Q: The target is an archaeal tRNA (pseudouridine(54)-N(1))-methyltransferase, with this sequence: MEKADGRIMREFVLYSRKGRTDGDFKTLKEAGRLDTVYQCILTSIFKSHAHRPGVVFHAVLGGPPRPPLRIRIDGDTLRDVRVDERSWEAILRSVLRGKAHPGISVDVMSIQGLVKRKHADGYKIYVLEEKGEDISECDLSGDILVVLGDHIGLPKKDEKFLLRFGRKMSLGRETYLAASCIDIVNYVIDRSVEH

The starting design is an 81-residue minibinder: NEELQFYIDYVKRYFNGEIKSAELVHAFLFAVDDYEDDDDPFFDLLLDSEDKDEIYEAVVKFLSKKLGVSEEKIRELLEEN

Predicted starting complex, target first:
């Protein structure tokens, strides 16, 4: 159901450890850093003049009141959006309150559940980690899911569990913001599939 | 005990159908101090079993061992409203 018509899928998941699981917040930053979620939506889903085809962004939220919760944003079906933070704050608050939005779904799901499901669906799973295999040497063909931690990081025990299904991938020695990591991955994949 | 109540809540959510076994794994990863997560047969059982009775018994034994609470007490907590 989450895979359309044999299309090659490029998916990203941000594990937002403190991200609120309801719409009762004043700002994205104060909602357990849902501003990081917004930034990752921008770099995963949007290009200058279009949405990226075959891209899905997931935010798995670990904050109060009732974790875990997953927001799924499908670049192929997403409509009625702008790119500014204020509009996305309204959208995120709305969907966390149970309102529908085209291309966005919300359900109960852990990072473990998402990764297990994608692995069973034949996706290659990459967990971003400094000491992983350099992205230039990774097989990024076919369906992939790239796992990112937020500013707090992916907890060590969660990481070890996820490596049962995937492998570590490095973007080099520099530490990047999550949204920047997505930009780098997108650039590498975009360059390799052009032609 | 706040730790015990955290796990009891997740287990009840599982048996009430609110969450799946992968979300139990999520909760129990915080219970595993000093273990290699990917090699623990308890987690394989949670992910692979479709037998809720088997999962219930495994959970009771795991919580009893990790928290030092009798299996009888764990069962009592899981079965109260």
């Amino acid at each position: 159901m989450e895979k359309a018509d044999g299309r090659i899928m490029r998916e990203f998941v941000l594990y937002s450890r403190k991200g609120r699981t309801d719409g009762d917040f004043k700002t994205l930053k104060e909602a357990g850093r849902l501003d990081t979620v917004y930034q990752c939506i921008l770099t995963s889903i949007f290009k200058s003049h279009a949405h990226r085809p075959g891209v899905v962004f997931h935010a798995v939220l670990g904050g109060p009141p009732r974790p875990p919760l997953r927001i799924r944003i499908d670049g192929d079906t997403l409509r009625d959006v702008r790119v500014d933070e204020r509009s996305w704050e309204a959208i995120l608050r709305s969907v966390l309150r149970g309102k529908a939005h085209p291309g966005i779904s919300v359900d109960v799901m852990s990072i473990q559940g998402l990764v297990k499901r994608k692995h069973a669906d034949g996706y290659k799973i990459y967990v971003l980690e400094e000491k992983g295999e350099d992205i230039s040497e990774c097989d990024l063909s076919g369906d992939i899911l790239v796992v990112l931690g937020d500013h707090i990081g992916l907890p060590k025990k969660d990481e070890k569990f996820l490596l049962r299904f995937g492998r570590k991938m490095s973007l080099g020695r520099e530490t990047y913001l999550a949204a920047s990591c997505i930009d780098i991955v997108n650039y590498v994949i975009d360059r390799s599939v052009e032609h | 005990n706040e730790e015990l109540q955290f796990y009891i809540d997740y287990v009840k959510r599982y048996f009430n159908g609110e969450i799946k076994s992968a979300e139990l794994v999520h909760a129990f990863l915080f219970a595993v101090d000093d273990y290699e997560d990917d090699d623990d047969p308890f987690f394989d059982l949670l992910l692979d079993s479709e037998d809720k009775d088997e999962i219930y018994e495994a959970v009771v034994k795991f919580l009893s061992k990790k928290l030092g609470v009798s299996e009888e007490k764990i069962r009592e907590l899981l079965e109260e409203n």

Where do the two meet?

A: The target offers a loop surface of Arg66, Pro67, Pro68, Val108, Met109 and Ser110, and a helical surface where Gln112 and Phe161 lie among charged residues: Lys116, Lys157, Asp158, Lys160 and Arg164. The binder's second helix spans both, with its first helix by the proline loop and its third by Lys116 and Arg164. Every structure and outcome here is a computed prediction, with no measured affinity behind it. Each round is compared with the baseline, the best design so far.

Q: What does E23D do in the binder's second helix?

A: It ranks worse than the start. The binder's Glu23 rests against target Pro68, Met109 and Ser110, and hydrogen-bonds to both the side chain and backbone of that serine. Aspartate keeps the charge but is one carbon shorter, so it may not reach. The variant has no reliable pose to confirm this.

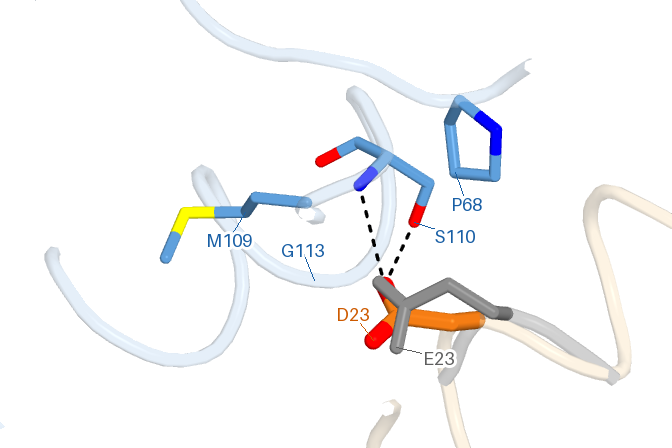
E23D, with the old side chain in gray, the new one in orange, and target Pro68, Met109, Ser110 and Gly113 in blue. These views use one predicted model apiece and draw its polar contacts as dashes; the description keeps to bonds found in a majority of the models.

Q: And D34Q, in the loop after that helix?

A: It is predicted to be neutral, and the baseline stays. Binder Asp34 only grazes target Lys157, so its charge probably contributes little, although the variant's placement is uncertain.

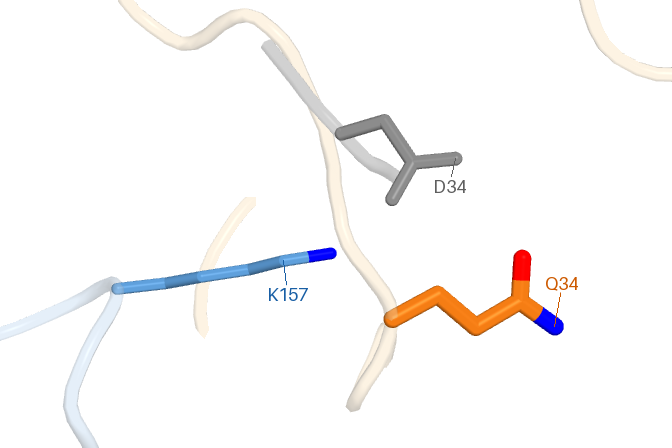
D34Q near target Lys157, with the variant laid onto the earlier design's pose.

Q: How does the same swap fare in the third helix, as D44Q?

A: This mutation is predicted to be damaging. The binder's Asp44 forms a salt bridge with target Arg164. Glutamine can hydrogen-bond but carries no charge, and losing that attraction may be why no dependable pose emerges.

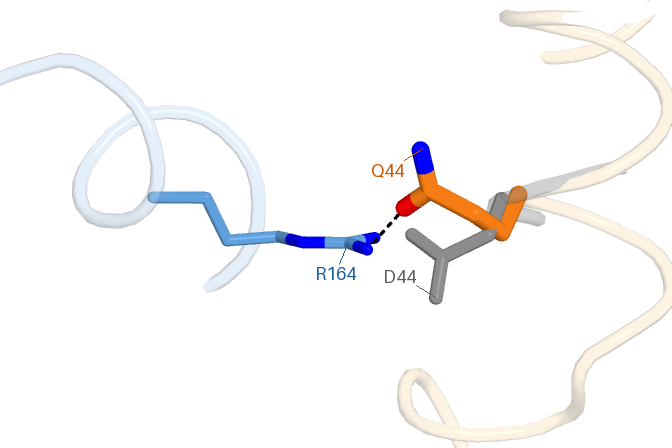
D44Q beside target Arg164.

Q: What about E23M/D44W?

A: The pair is less likely to bind, by the model, and cannot be placed with confidence. It replaces the acids that engage target Ser110 and Arg164 with largely nonpolar side chains, which are unlikely to preserve those polar links. The cost cannot be divided between the two mutations.

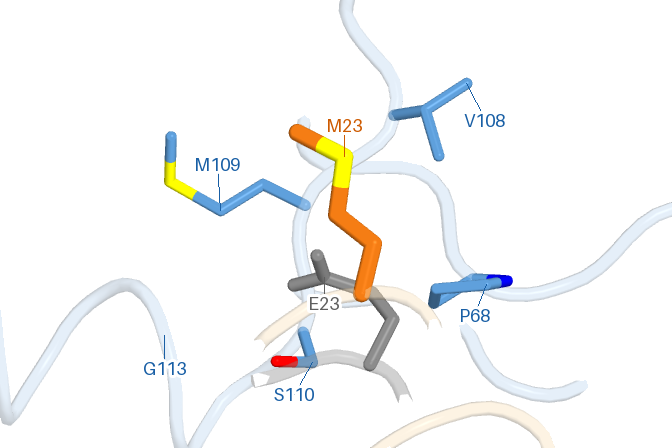
E23M with target Pro68, Val108, Met109, Ser110 and Gly113.

Q: What happens with E18W, in the loop after the first helix?

A: The variant is expected to be a weaker binder. Binder Glu18 pairs with the positive charge of target Arg66. Tryptophan can stack against arginine in principle, but no settled pose suggests that it makes up for the salt bridge here.

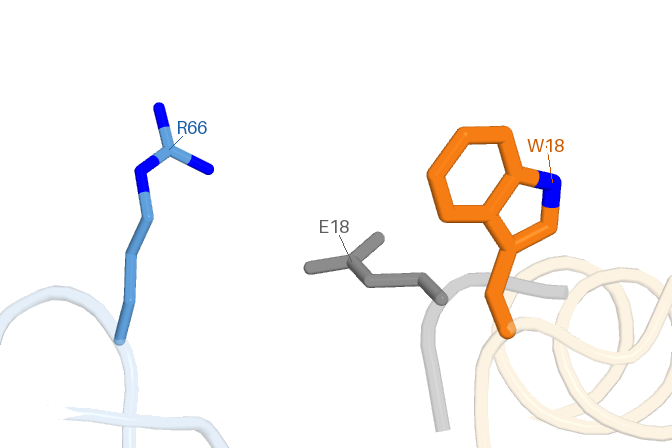
E18W beside target Arg66.

Q: How does L47K do in the third helix?

A: It ranks below the baseline. The binder's Leu47 lies against target Lys116 and Phe161, and its backbone hydrogen-bonds to that lysine. The new geometry is uncertain, but a positive charge plausibly suits neither the like charge nearby nor the nonpolar packing.

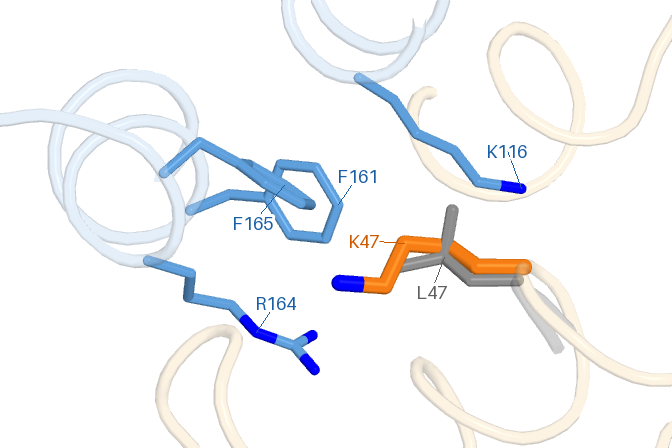
L47K laid onto the earlier design's pose, with target Lys116, Phe161, Arg164 and Phe165.

Q: And V25W in the second helix?

A: That is predicted to be deleterious. Binder Val25 makes a compact contact with target Phe161. Tryptophan may be too large for the space, though the model gives no trustworthy arrangement in which to check.

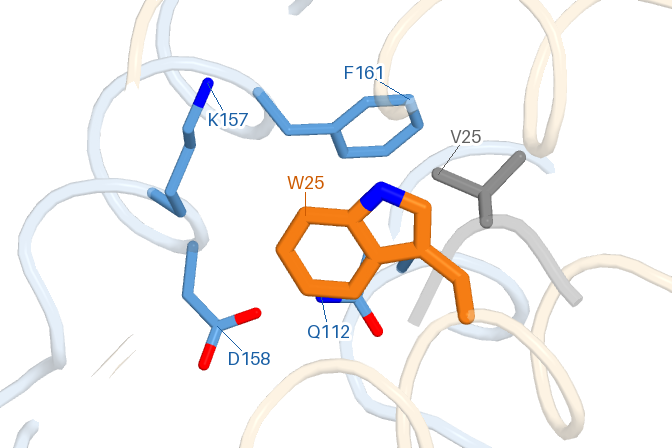
V25W with target Gln112, Lys157, Asp158 and Phe161.

Q: What comes of E18D?

A: It ranks worse, so the starting design remains the baseline. The charge that pairs with target Arg66 survives, yet the binder has no clear placement. Taken with E18W, this suggests that the salt bridge needs both an acid and glutamate's reach.

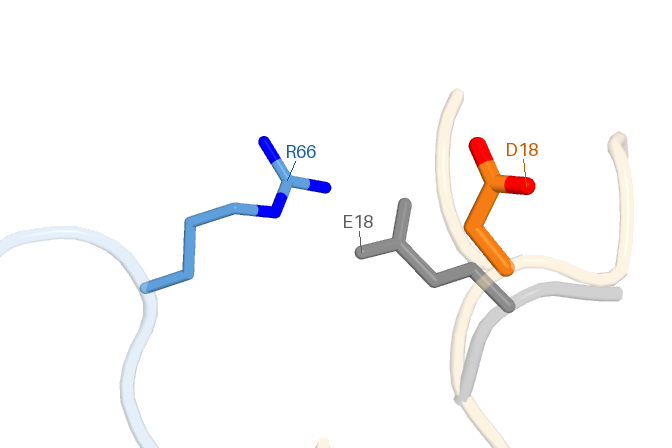
E18D beside target Arg66.

Q: How does E23H/V32M turn out?

A: It ranks far better and becomes the baseline. The binder shifts, and its His23 sits against target Pro68 and Val108, giving up glutamate's hydrogen bonds to Ser110. In the binder's loop, Met32 keeps the backbone hydrogen bond that valine makes to target Lys157.

Elsewhere, binder Lys20, Val25 and His26 gain packing against target Val108, Gln112 and Pro67, respectively. Binder Tyr10 and Arg13 lose their hydrogen bonds to the target's Pro67 backbone, and Arg13 stops leaning on target Arg66. The second helix may simply be seated better, but neither mutation appears alone, so neither can take the credit.

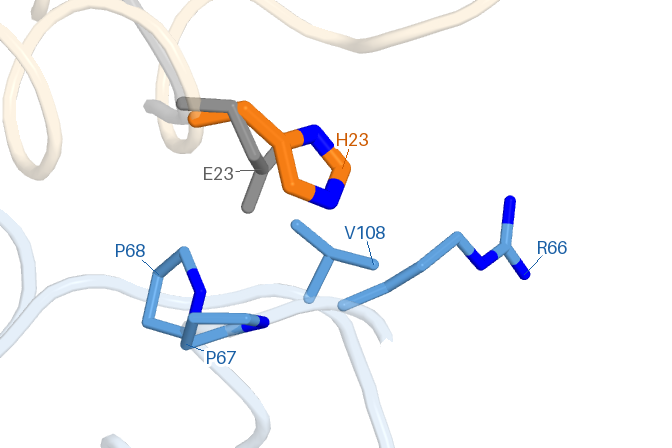
E23H with target Arg66, Pro67, Pro68 and Val108, the old binder laid onto the new pose.

Q: With those two carried forward, what does E36Y do?

A: It is predicted to be severely damaging. Glu36, in the binder's loop, only brushes target Lys160. Tyrosine finds no lasting contact, and the binder adopts a different pose. Losing an acid near a basic surface may matter, but so faint a contact does not explain so large a drop.

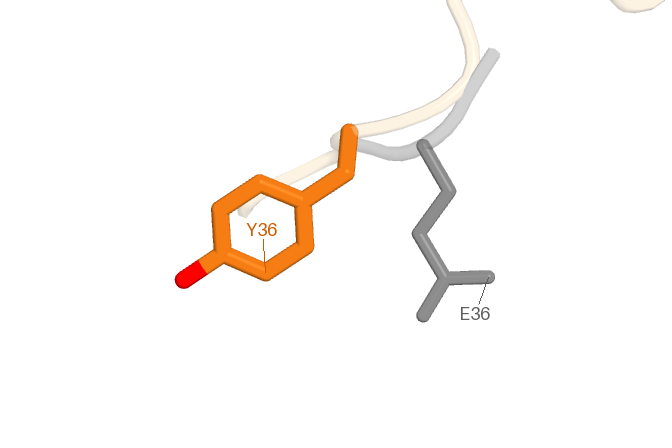
E36Y, with the old binder laid onto the new pose and no target residue close enough to draw.

Q: What about D48N in the third helix?

A: It is predicted to be tolerated, ranking about level with the baseline, and is not kept. Binder Asp48 has a salt bridge to target Lys116, whereas asparagine has no steady partner. The pose shifts: binder Tyr10 regains its hydrogen bond to target Pro67, and binder His26 moves from Pro67 to target Val108 and Met109. Binder Lys20 and Val25 lose their recently gained packing. These changes may roughly cancel.

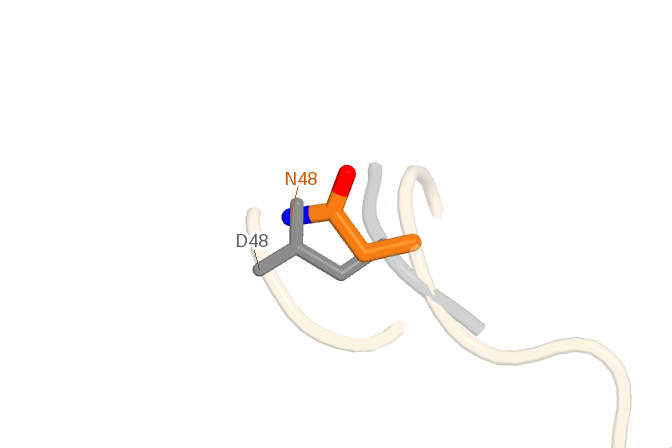
D48N, with the old binder laid onto the new pose and no target residue within drawing range.

Q: And D48A at the same position?

A: That variant is much less likely to bind, by the model. It also loses the bridge to target Lys116, while binder Tyr35 gains contact with target Lys157. Charge alone cannot be the reason, since asparagine is tolerated. Polarity, or the rearrangement seen with asparagine, may make the difference.

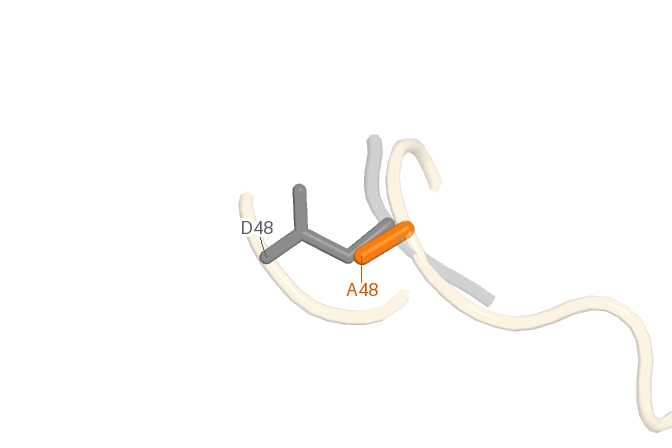
D48A, with the old binder superimposed on the new pose and no target residue near enough to show.

Q: Where does V25H/M32N land?

A: Far below the baseline in the ranking, with no convincing pose. Binder Val25 touches target Gln112, and Met32 bonds through its backbone to target Lys157. Histidine may crowd the valine's space, as tryptophan perhaps does, or asparagine may reshape the loop. This round cannot separate the two.

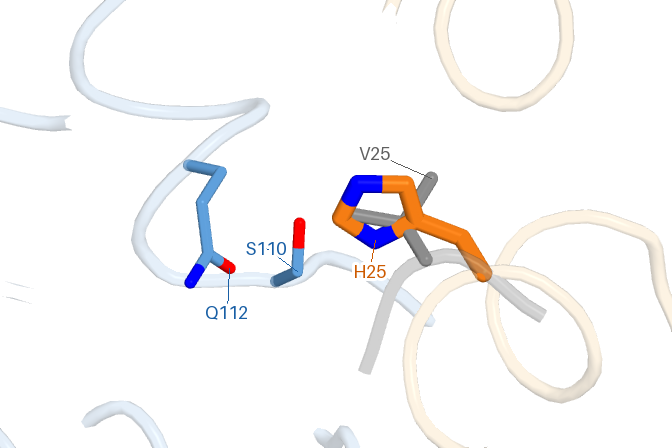
V25H with target Ser110 and Gln112.

Q: What is the result of L47F?

A: A much weaker binder is expected. The binder's Leu47 now nestles against target Gln112 and Phe161, and the phenylalanine variant cannot be reliably positioned. Since lysine also loses here, the site seems to favor leucine's size and branched shape as well as its nonpolar character.

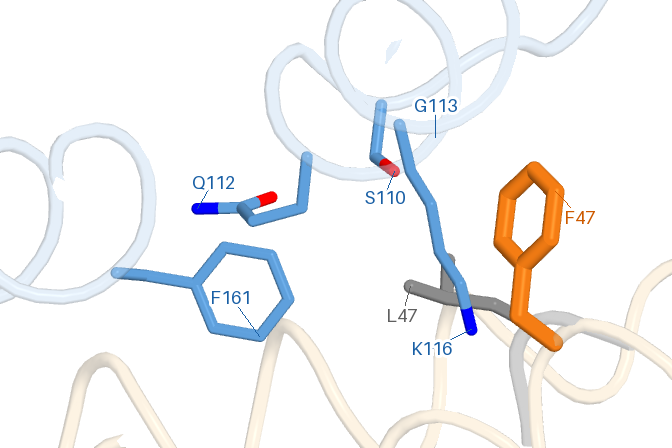
L47F laid onto the earlier design's pose, with target Ser110, Gln112, Gly113, Lys116 and Phe161.

Q: How about D40S, early in the third helix?

A: It is predicted to be highly advantageous and joins the baseline. Binder Asp40 both touches target Arg164 and forms a salt bridge with it. Serine keeps the touch without the bridge, and binder Tyr35 gains packing against target Lys157. A small neutral residue might let this very acidic stretch settle better, but the contacts do not fully explain the gain, especially as D48A brings the same tyrosine contact.

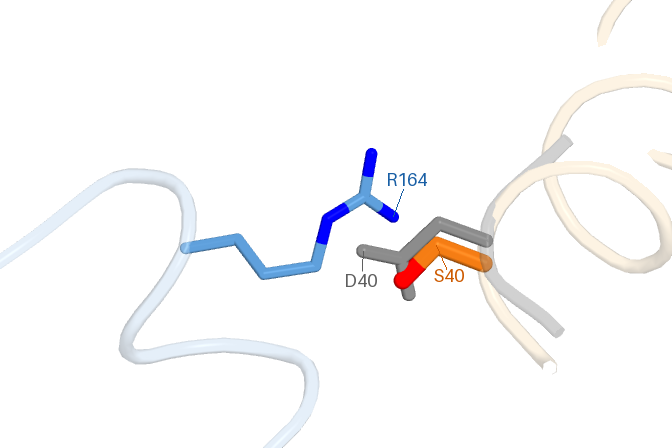
D40S beside target Arg164.

Q: What follows from Y35R/E36H in the neighboring loop?

A: The pair ranks far worse. In this baseline, binder Tyr35 lies against target Lys157, Lys160 and Phe161, with a backbone hydrogen bond to Lys160, and binder Glu36 forms a salt bridge with that same lysine. Neither replacement holds a stable contact. Making the loop more positive probably suits these lysines poorly, though either mutation could dominate.

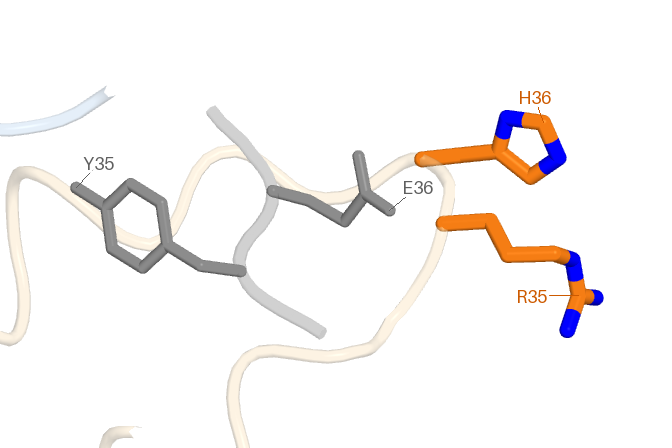
Y35R/E36H, with the old binder laid onto the new pose and no target residue close enough to appear.

Q: What does L29F do in the second helix?

A: It is predicted to be beneficial and is carried forward. Binder Leu29 contacts target Gln112 and makes a backbone hydrogen bond to Lys157. Phenylalanine keeps both and adds packing against target Lys157, Asp158 and Phe161. The broader ring appears to cover surface that leucine leaves open.

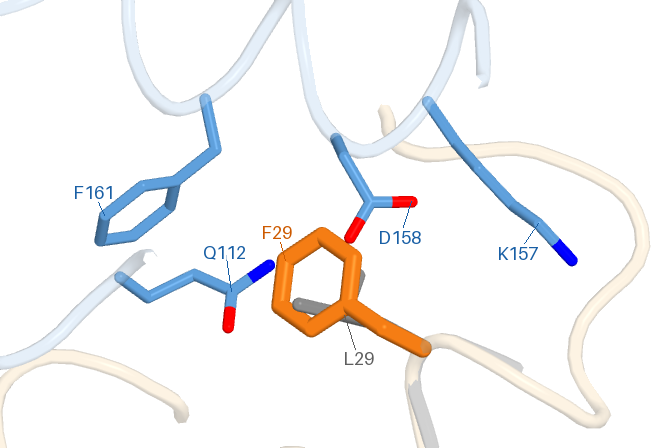
L29F with target Gln112, Lys157, Asp158 and Phe161.

Q: And F29Y?

A: That mutation is predicted to be strongly deleterious, so phenylalanine stays. Tyrosine makes the same contacts, while binder Ser40 loses touch with target Arg164. The added hydroxyl may be costly to bury or may nudge the binder, but the contacts at the ring do not account for the drop.

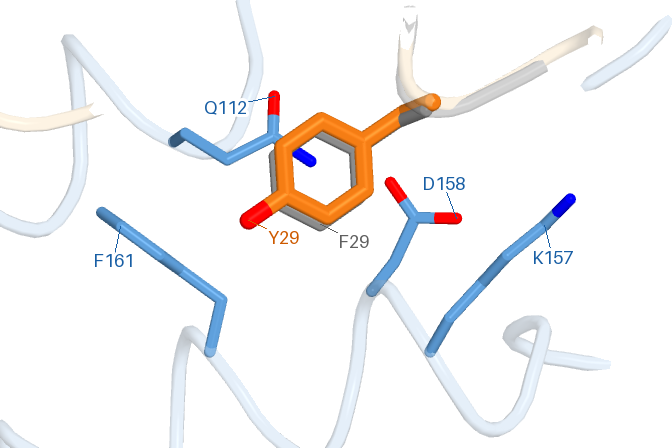
F29Y with target Gln112, Lys157, Asp158 and Phe161.

Q: Which design is best overall?

A: The one carrying E23H/L29F/V32M/D40S, which ranks far better than the start and has a confidently predicted interface: NEELQFYIDYVKRYFNGEIKSAHLVHAFFFAMDDYEDDDSPFFDLLLDSEDKDEIYEAVVKFLSKKLGVSEEKIRELLEEN

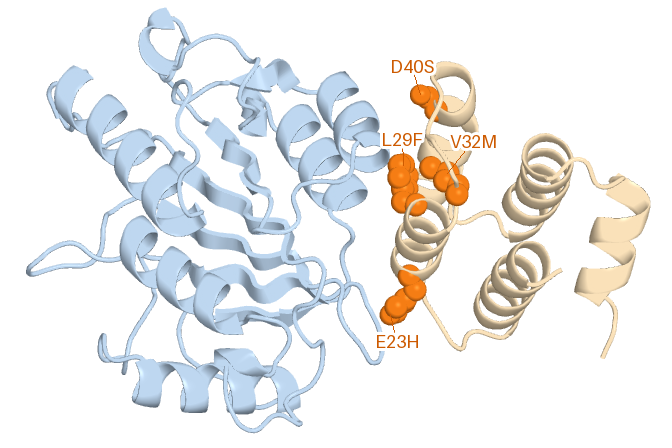
The final complex, with the target in pale blue, the binder in pale orange and the side chains that differ from the start as orange spheres.

Q: What does this target want from a binder?

A: The predictions favor closely fitted nonpolar side chains around target Gln112 and Phe161: a compact valine at binder position 25, phenylalanine at 29 and leucine at 47, with Tyr35 lying along the adjacent target lysines. Binder Lys20, Ala22, His23 and His26 cover the target's loop surface, although histidine at 23 is supported only together with Met32. The backbones of binder residues 29, 30 and 32 hold target Lys157.

Around that core, they favor selected acids: binder Asp44 toward target Arg164 and Lys116, Glu36 near target Lys160, and the longer Glu18 toward target Arg66. Not every salt bridge helps, since binder position 40 does better with serine and 48 accepts asparagine.

In the backgrounds tried, they argue against a bulky ring at binder position 25, tyrosine at 29 or 36, lysine or phenylalanine at 47, alanine at 48, aspartate at 18 or 23, and a more positive loop facing the target's lysines.